# Fitting a nanobody loop to a PilZ domain protein

How does a binder settle on a surface that is both oily and positively charged? The site on our target, a bacterial PilZ domain-containing protein, is built from strands that put hydrophobic side chains among arginines and a lysine. Covering nonpolar surface is usually favorable, but taking water away from charges has a cost.

The target sequence is: MSSDSRFTNNGEINHRTKPRIYEPFPAKVRGVDTNGEAFRIETVIDNLSTGGVYLRLAQPVEQGAKLFIMIRLSTAKSDEMPAPRVAARGVVLRAEPQPDGVYGLAIAFTRHRFLES

The starting nanobody is: DVQLVESGGGLVQPGGSLRLSCAASGRTSSIKAMGWFRQAPGKAREFVVAITSKGVTADAVSLEGRFTISRDNAKNTVYLQINSLRPEDTAVYYCASDNDDNLIDVEVLEFWDYWGQGTLVTVSS

Structure prediction before any mutation:
Amino acid sequence: MSSDSRFTNNGEINHRTKPRIYEPFPAKVRGVDTNGEAFRIETVIDNLSTGGVYLRLAQPVEQGAKLFIMIRLSTAKSDEMPAPRVAARGVVLRAEPQPDGVYGLAIAFTRHRFLES
Amino acid sequence: DVQLVESGGGLVQPGGSLRLSCAASGRTSSIKAMGWFRQAPGKAREFVVAITSKGVTADAVSLEGRFTISRDNAKNTVYLQINSLRPEDTAVYYCASDNDDNLIDVEVLEFWDYWGQGTLVTVSS
Repeated sequence: MSSDSRFTNNGEINHRTKPRIYEPFPAKVRGVDTNGEAFRIETVIDNLSTGGVYLRLAQPVEQGAKLFIMIRLSTAKSDEMPAPRVAARGVVLRAEPQPDGVYGLAIAFTRHRFLES
Repeated sequence: DVQLVESGGGLVQPGGSLRLSCAASGRTSSIKAMGWFRQAPGKAREFVVAITSKGVTADAVSLEGRFTISRDNAKNTVYLQINSLRPEDTAVYYCASDNDDNLIDVEVLEFWDYWGQGTLVTVSS
């Protein structure tokens, strides 16, 4: 006897949490700050999923700001062996100010590609 | 879907000039940026210049300003003016369109949504 249909609870929207990887992968971030100034910065991410990334920047960016993010999927400092990369366009969902003037950014990907390097 | 058709390529002498055209058709309202790329024999395809629907431009610094993009919105057409042509400018020139008006990642070829078939420019010495 199989279980009932997975749709018997259709009056409710089910949201699935995407798995997150908590690794400090190196990232390069490009964008425009709240003053309209272009920036390029190297950082590490806090975590990553297929739908987005959380990272911290010193640059003040607004909710809704568009960013380009390149993430190297390796924590090794050596480029002796190329590592896969994620190239992504993202949008800042929220910016969480920190006491030292750094901002924690939750970023949703609007487009991304896996690149072999 | 968007179709892009380049024209205007040909054989030119060093020091000359050339104007390429790229006409867009189909779902042109989705286009937020158009750009030019080139690929010399044996080389990777590289960014040349781009323009957004709002008129913002970006160009490759290595090309020393010899490449100028302009746009005719009524015709859904962009033009590439190439001045002071050099033999190293010999390449197939490609038009591309992007549904985002974001010029911060122009060199990421995978983000350009549609591509033309290219037009050959040969600069003979």

Residues are numbered sequentially along each chain, without an antibody scheme. All structures and binding effects here come from computation, not measurement. At each step, a script makes one or two swaps in the incumbent, the best design so far. The swaps fall in CDR3, the nanobody's third binding loop.

## The edge and middle of the patch

What does E110T do to the starting design? It is predicted to be neutral, and is not kept. The binder's glutamate rests against target R113 and L115, while the shorter threonine reaches only R113. Neither the charge nor the L115 contact seems to count for much in this setting.

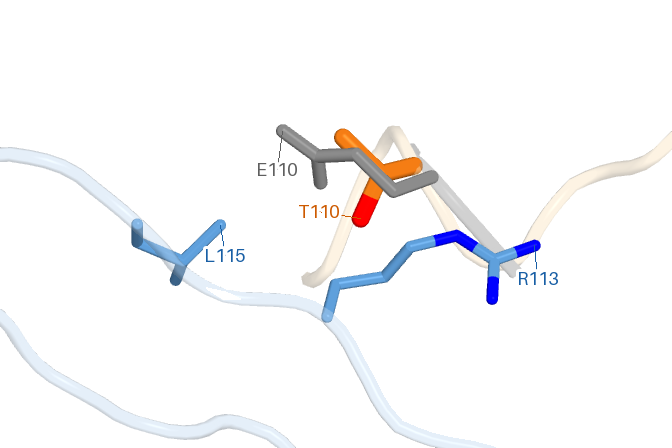
E110T beside target R113 and L115, with the old side chain gray, the new one orange and target residues blue. Each close-up shows one of several predicted models, with close polar atoms joined by dashes; the description keeps to bonds found in a majority of the models.

How about D105R together with F111S? The pair is predicted to impair binding severely and is dropped. Binder D105 lies against target F68 and forms a salt bridge with R89. Binder F111 nestles among target F68, A87, A88, R89, R111, H112 and R113, with a backbone hydrogen bond to R111. The variant has no reliable pose. Charge reversal and loss of the ring are both plausible causes, but this step cannot separate them.

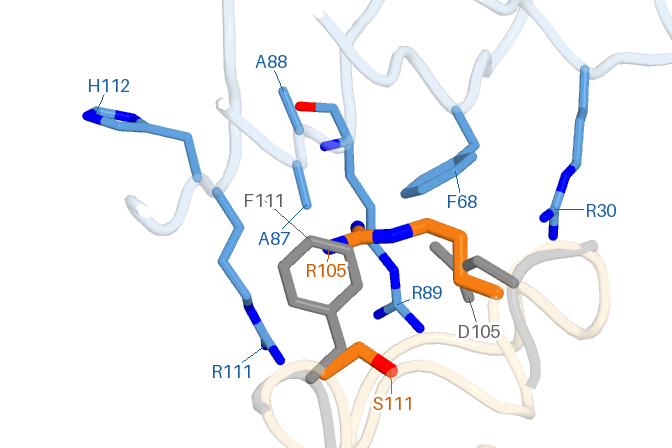
D105R and F111S laid onto the earlier design's pose, with target F68, R89, R111 and their neighbors.

Next, what happens with I104T? This swap is predicted to be deleterious, so isoleucine stays. It touches target L67 and F68 and makes a backbone hydrogen bond to target R30. The variant's placement is uncertain, but the smaller, more polar threonine probably suits those oily neighbors less well.

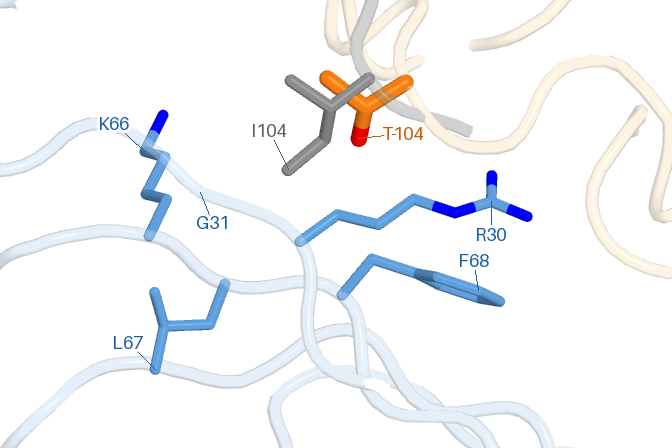
I104T with target R30, G31, K66, L67 and F68.

## Along the arginines

Where does N102S lead? It is predicted to improve binding, and becomes part of the incumbent. The asparagine only grazes target R89, and the serine has no lasting contact with the target, so the contacts leave this gain unexplained.

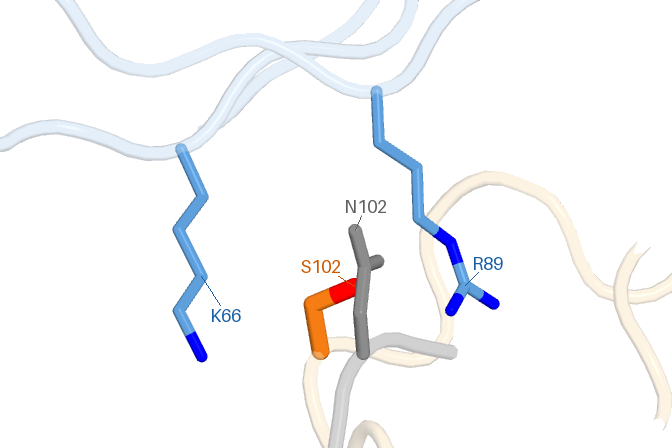
N102S near target K66 and R89.

What does E110T do with binder S102 in place? This time it is predicted to impair binding, and glutamate remains. Both side chains touch target R113, which offers no explanation. A swap's effect can evidently depend on the design that receives it.

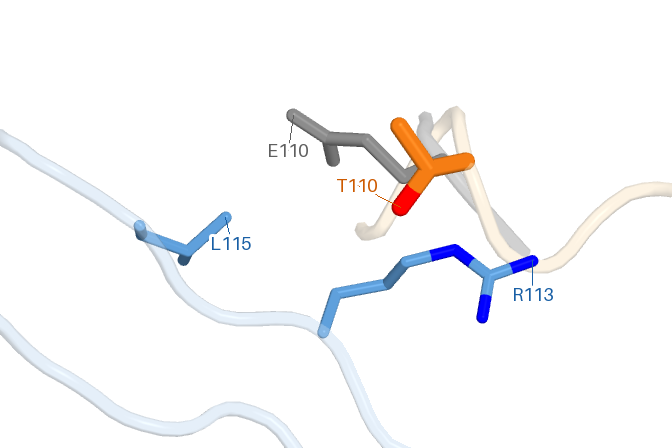
E110T in the S102 design, with target R113 and L115.

And D105E? The swap is predicted to be strongly deleterious and is discarded. Aspartate touches target F68 while pairing with R89, whereas the glutamate variant cannot be placed with confidence. The charge is unchanged, which suggests that one extra methylene is enough to spoil the fit.

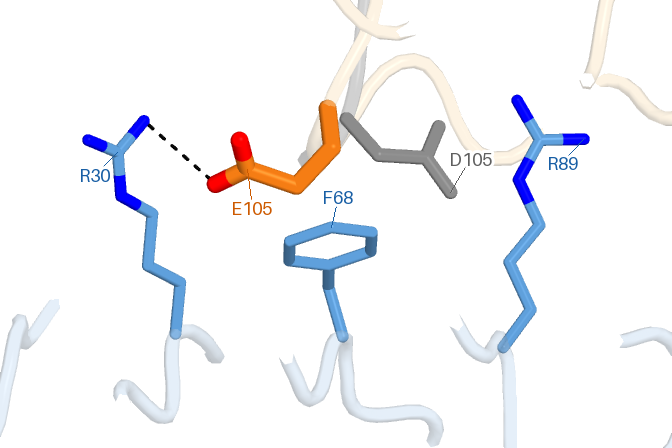
D105E with target R30, F68 and R89.

What comes of combining N99R and E107D? Together they are predicted to be beneficial, and both carry forward. Binder position 107 keeps its salt bridge to target R30 using a shorter acid. Position 99, previously without a steady partner, now brings a positive charge near target R111, which would normally be unfavorable. These contacts do not explain the gain, and neither swap can take the credit alone.

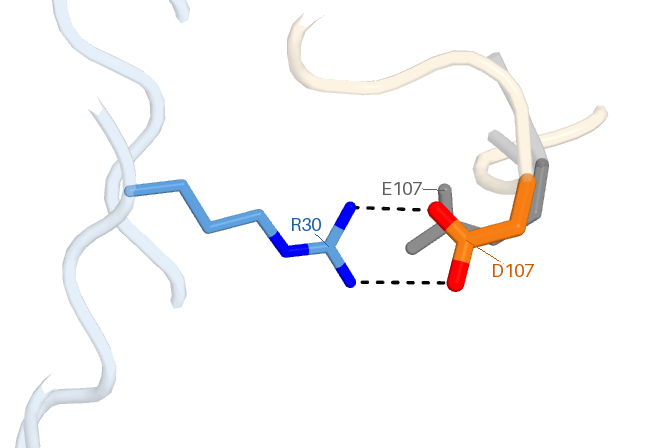
E107D beside target R30.

## Around target F68

How does the design respond to D98Y with F111Q? They are predicted to impair binding greatly, so the incumbent stands. One swap removes an acid that pairs with target R89, and the other puts a polar amide where a ring met target F68 and its neighbors. No dependable pose emerges, and either loss could be responsible.

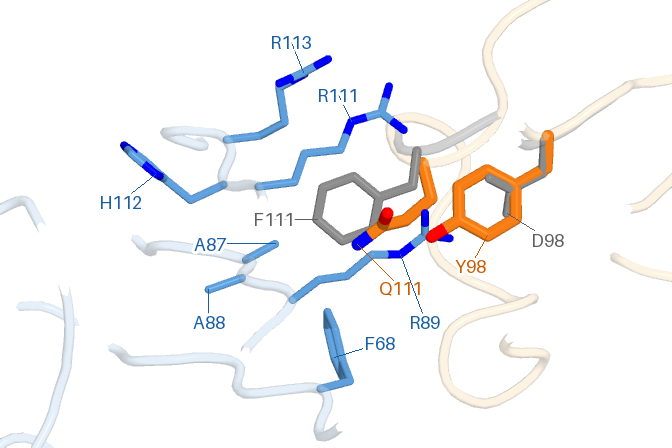
D98Y and F111Q laid onto the earlier design's pose, with target residues including F68, R89 and R111.

What about V108F? It is predicted to improve binding and joins the incumbent. Valine touches only target F68, while phenylalanine also reaches A87 and L115. In exchange, binder E110 loses contact with target L115, and binder F111 with target R113. Broader coverage of the nonpolar patch apparently outweighs those losses.

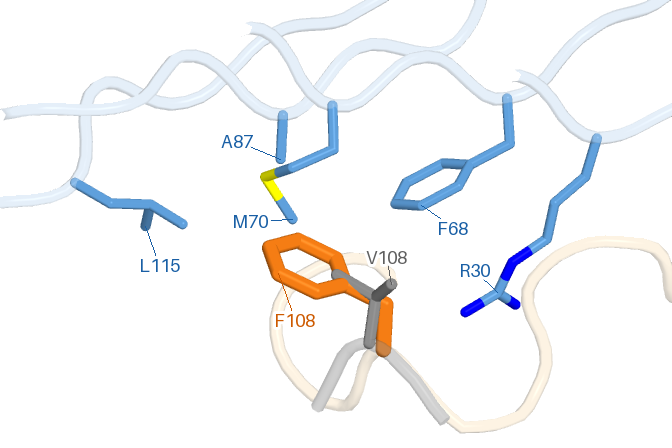
V108F with target R30, F68, M70, A87 and L115.

How does D105W fare? It is predicted to be highly deleterious and is left behind. Aspartate's contact with target F68 and salt bridge to R89 give way to an uncertain pose. Tryptophan cannot supply the negative charge, and is probably too bulky as well.

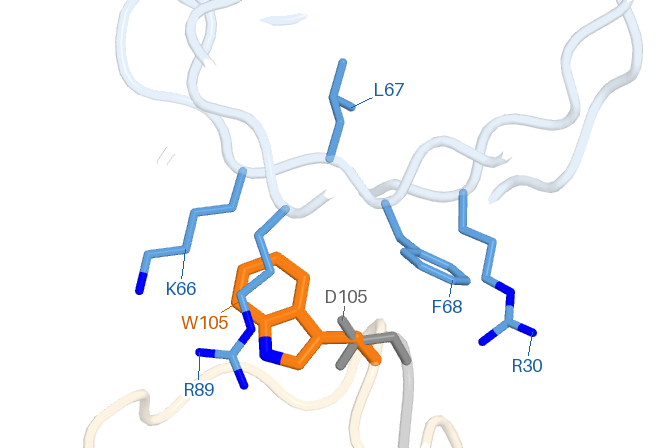
D105W among target R30, K66, L67, F68 and R89.

What follows from F111L? This swap is predicted to impair binding sharply, and phenylalanine is retained. Leucine still meets target F68, R89 and R111 and keeps the backbone hydrogen bond, but no longer reaches A87, A88 or H112. Binder F108 also trades target A87 and L115 for R30, while binder E110 gains a backbone hydrogen bond to target R113. Hydrophobicity alone seems insufficient here: the ring's size and shape probably matter too.

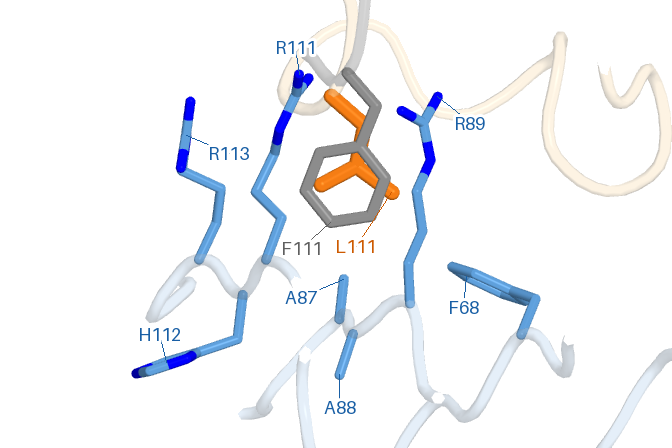
F111L with target F68, A87, A88, R89, R111, H112 and R113.

## From target R30 across to R89

What is the effect of D107T plus F111E? The combination is predicted to be severely deleterious, and neither swap is kept. Threonine lacks the charge that paired with target R30, and glutamate puts an acid where the ring lay against target F68 and A87. Without a trustworthy pose, the blame cannot be divided, though F111L shows that losing the ring can be costly by itself.

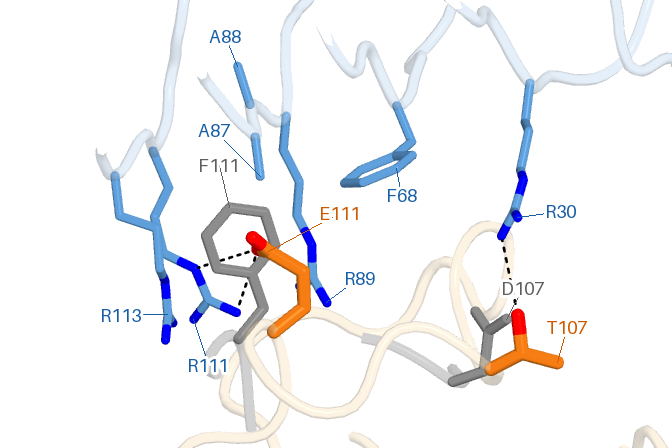
D107T and F111E laid onto the earlier design's pose, with target R30, F68, A87, R89 and nearby residues.

And I104D alongside D105W? These are predicted to impair binding heavily, leaving the incumbent unchanged. An acid replaces the isoleucine beside target L67 and F68, and the binder again gives up D105's pairing with target R89. The pose is unresolved. Since D105W fares badly alone, this says little about I104D.

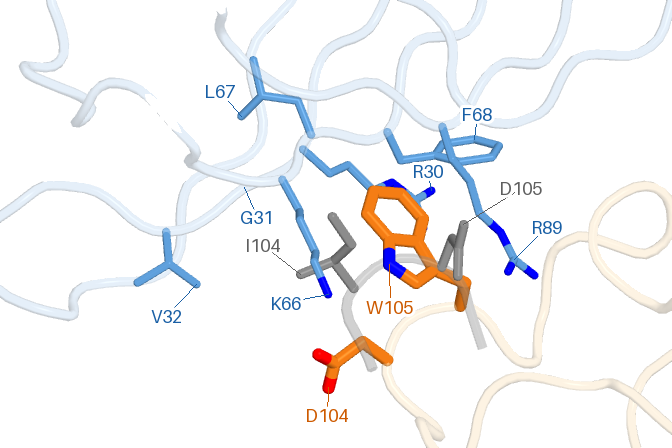
I104D and D105W with target residues including R30, L67, F68 and R89.

What does F108L bring? It is predicted to be strongly deleterious, so the ring stays. Leucine touches target F68 but misses A87 and L115, much as valine did. Binder E110 regains target L115, and binder F111 picks up target R113 while losing its packing against target R111. Both aliphatic residues point to the same inference: this position benefits from phenylalanine's reach.

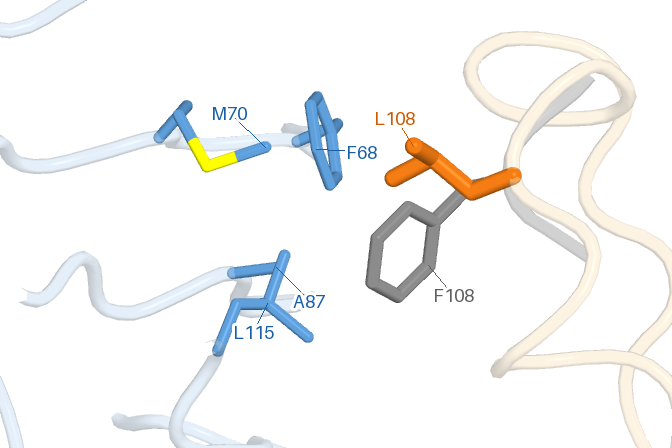
F108L with target F68, M70, A87 and L115.

How does D105G turn out? It is predicted to impair binding by a wide margin and is not adopted. Glycine hardly brushes target F68 and R89, and the salt bridge is gone. Binder I104 shifts its backbone hydrogen bond from target R30 to R89, while binder E110 gains one to target R113 and a contact with L115. These rearrangements apparently cannot make up for the aspartate.

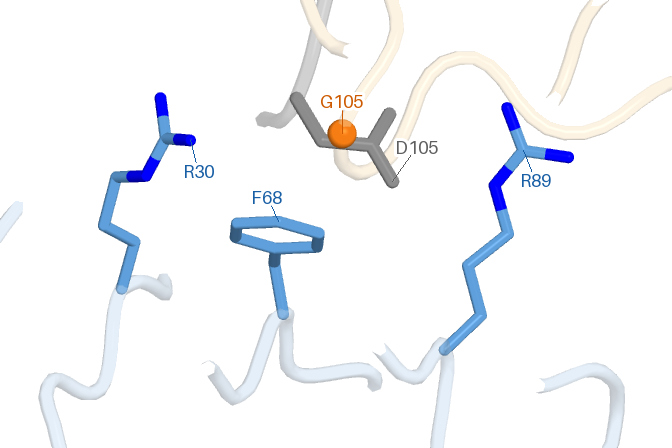
D105G with target R30, F68 and R89.

## The whole interface

The best design carries N99R, N102S, E107D and V108F. Together these are predicted to improve binding greatly over the start, and the interface is modelled with confidence.

Its sequence is: DVQLVESGGGLVQPGGSLRLSCAASGRTSSIKAMGWFRQAPGKAREFVVAITSKGVTADAVSLEGRFTISRDNAKNTVYLQINSLRPEDTAVYYCASDRDDSLIDVDFLEFWDYWGQGTLVTVSS

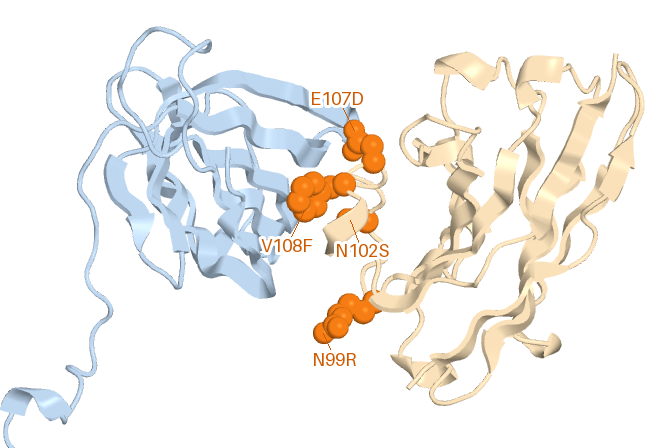
The final complex, with the target pale blue, the binder pale orange and the side chains that differ from the start as orange spheres.

The predictions favor a binder that surrounds target F68 with nonpolar side chains: phenylalanines at 108 and 111, and isoleucine at 104. Beside them, binder position 105 calls for aspartate, whose charge and short reach appear to suit target R89.

Around this core, the modelled complex pairs binder D98 with target R89, D100 with target K66, D107 with target R30 and D113 with target R111, although no step isolates the worth of these acids. Binder S102 is favored for reasons the contacts do not reveal, and R99 is supported only in company with D107.

The changes the predictions advise against are leucine in place of either ring, a polar threonine at 104, and a longer acid, a bulky aromatic or glycine at 105. On this surface, shape appears to matter even when charge or oiliness is preserved.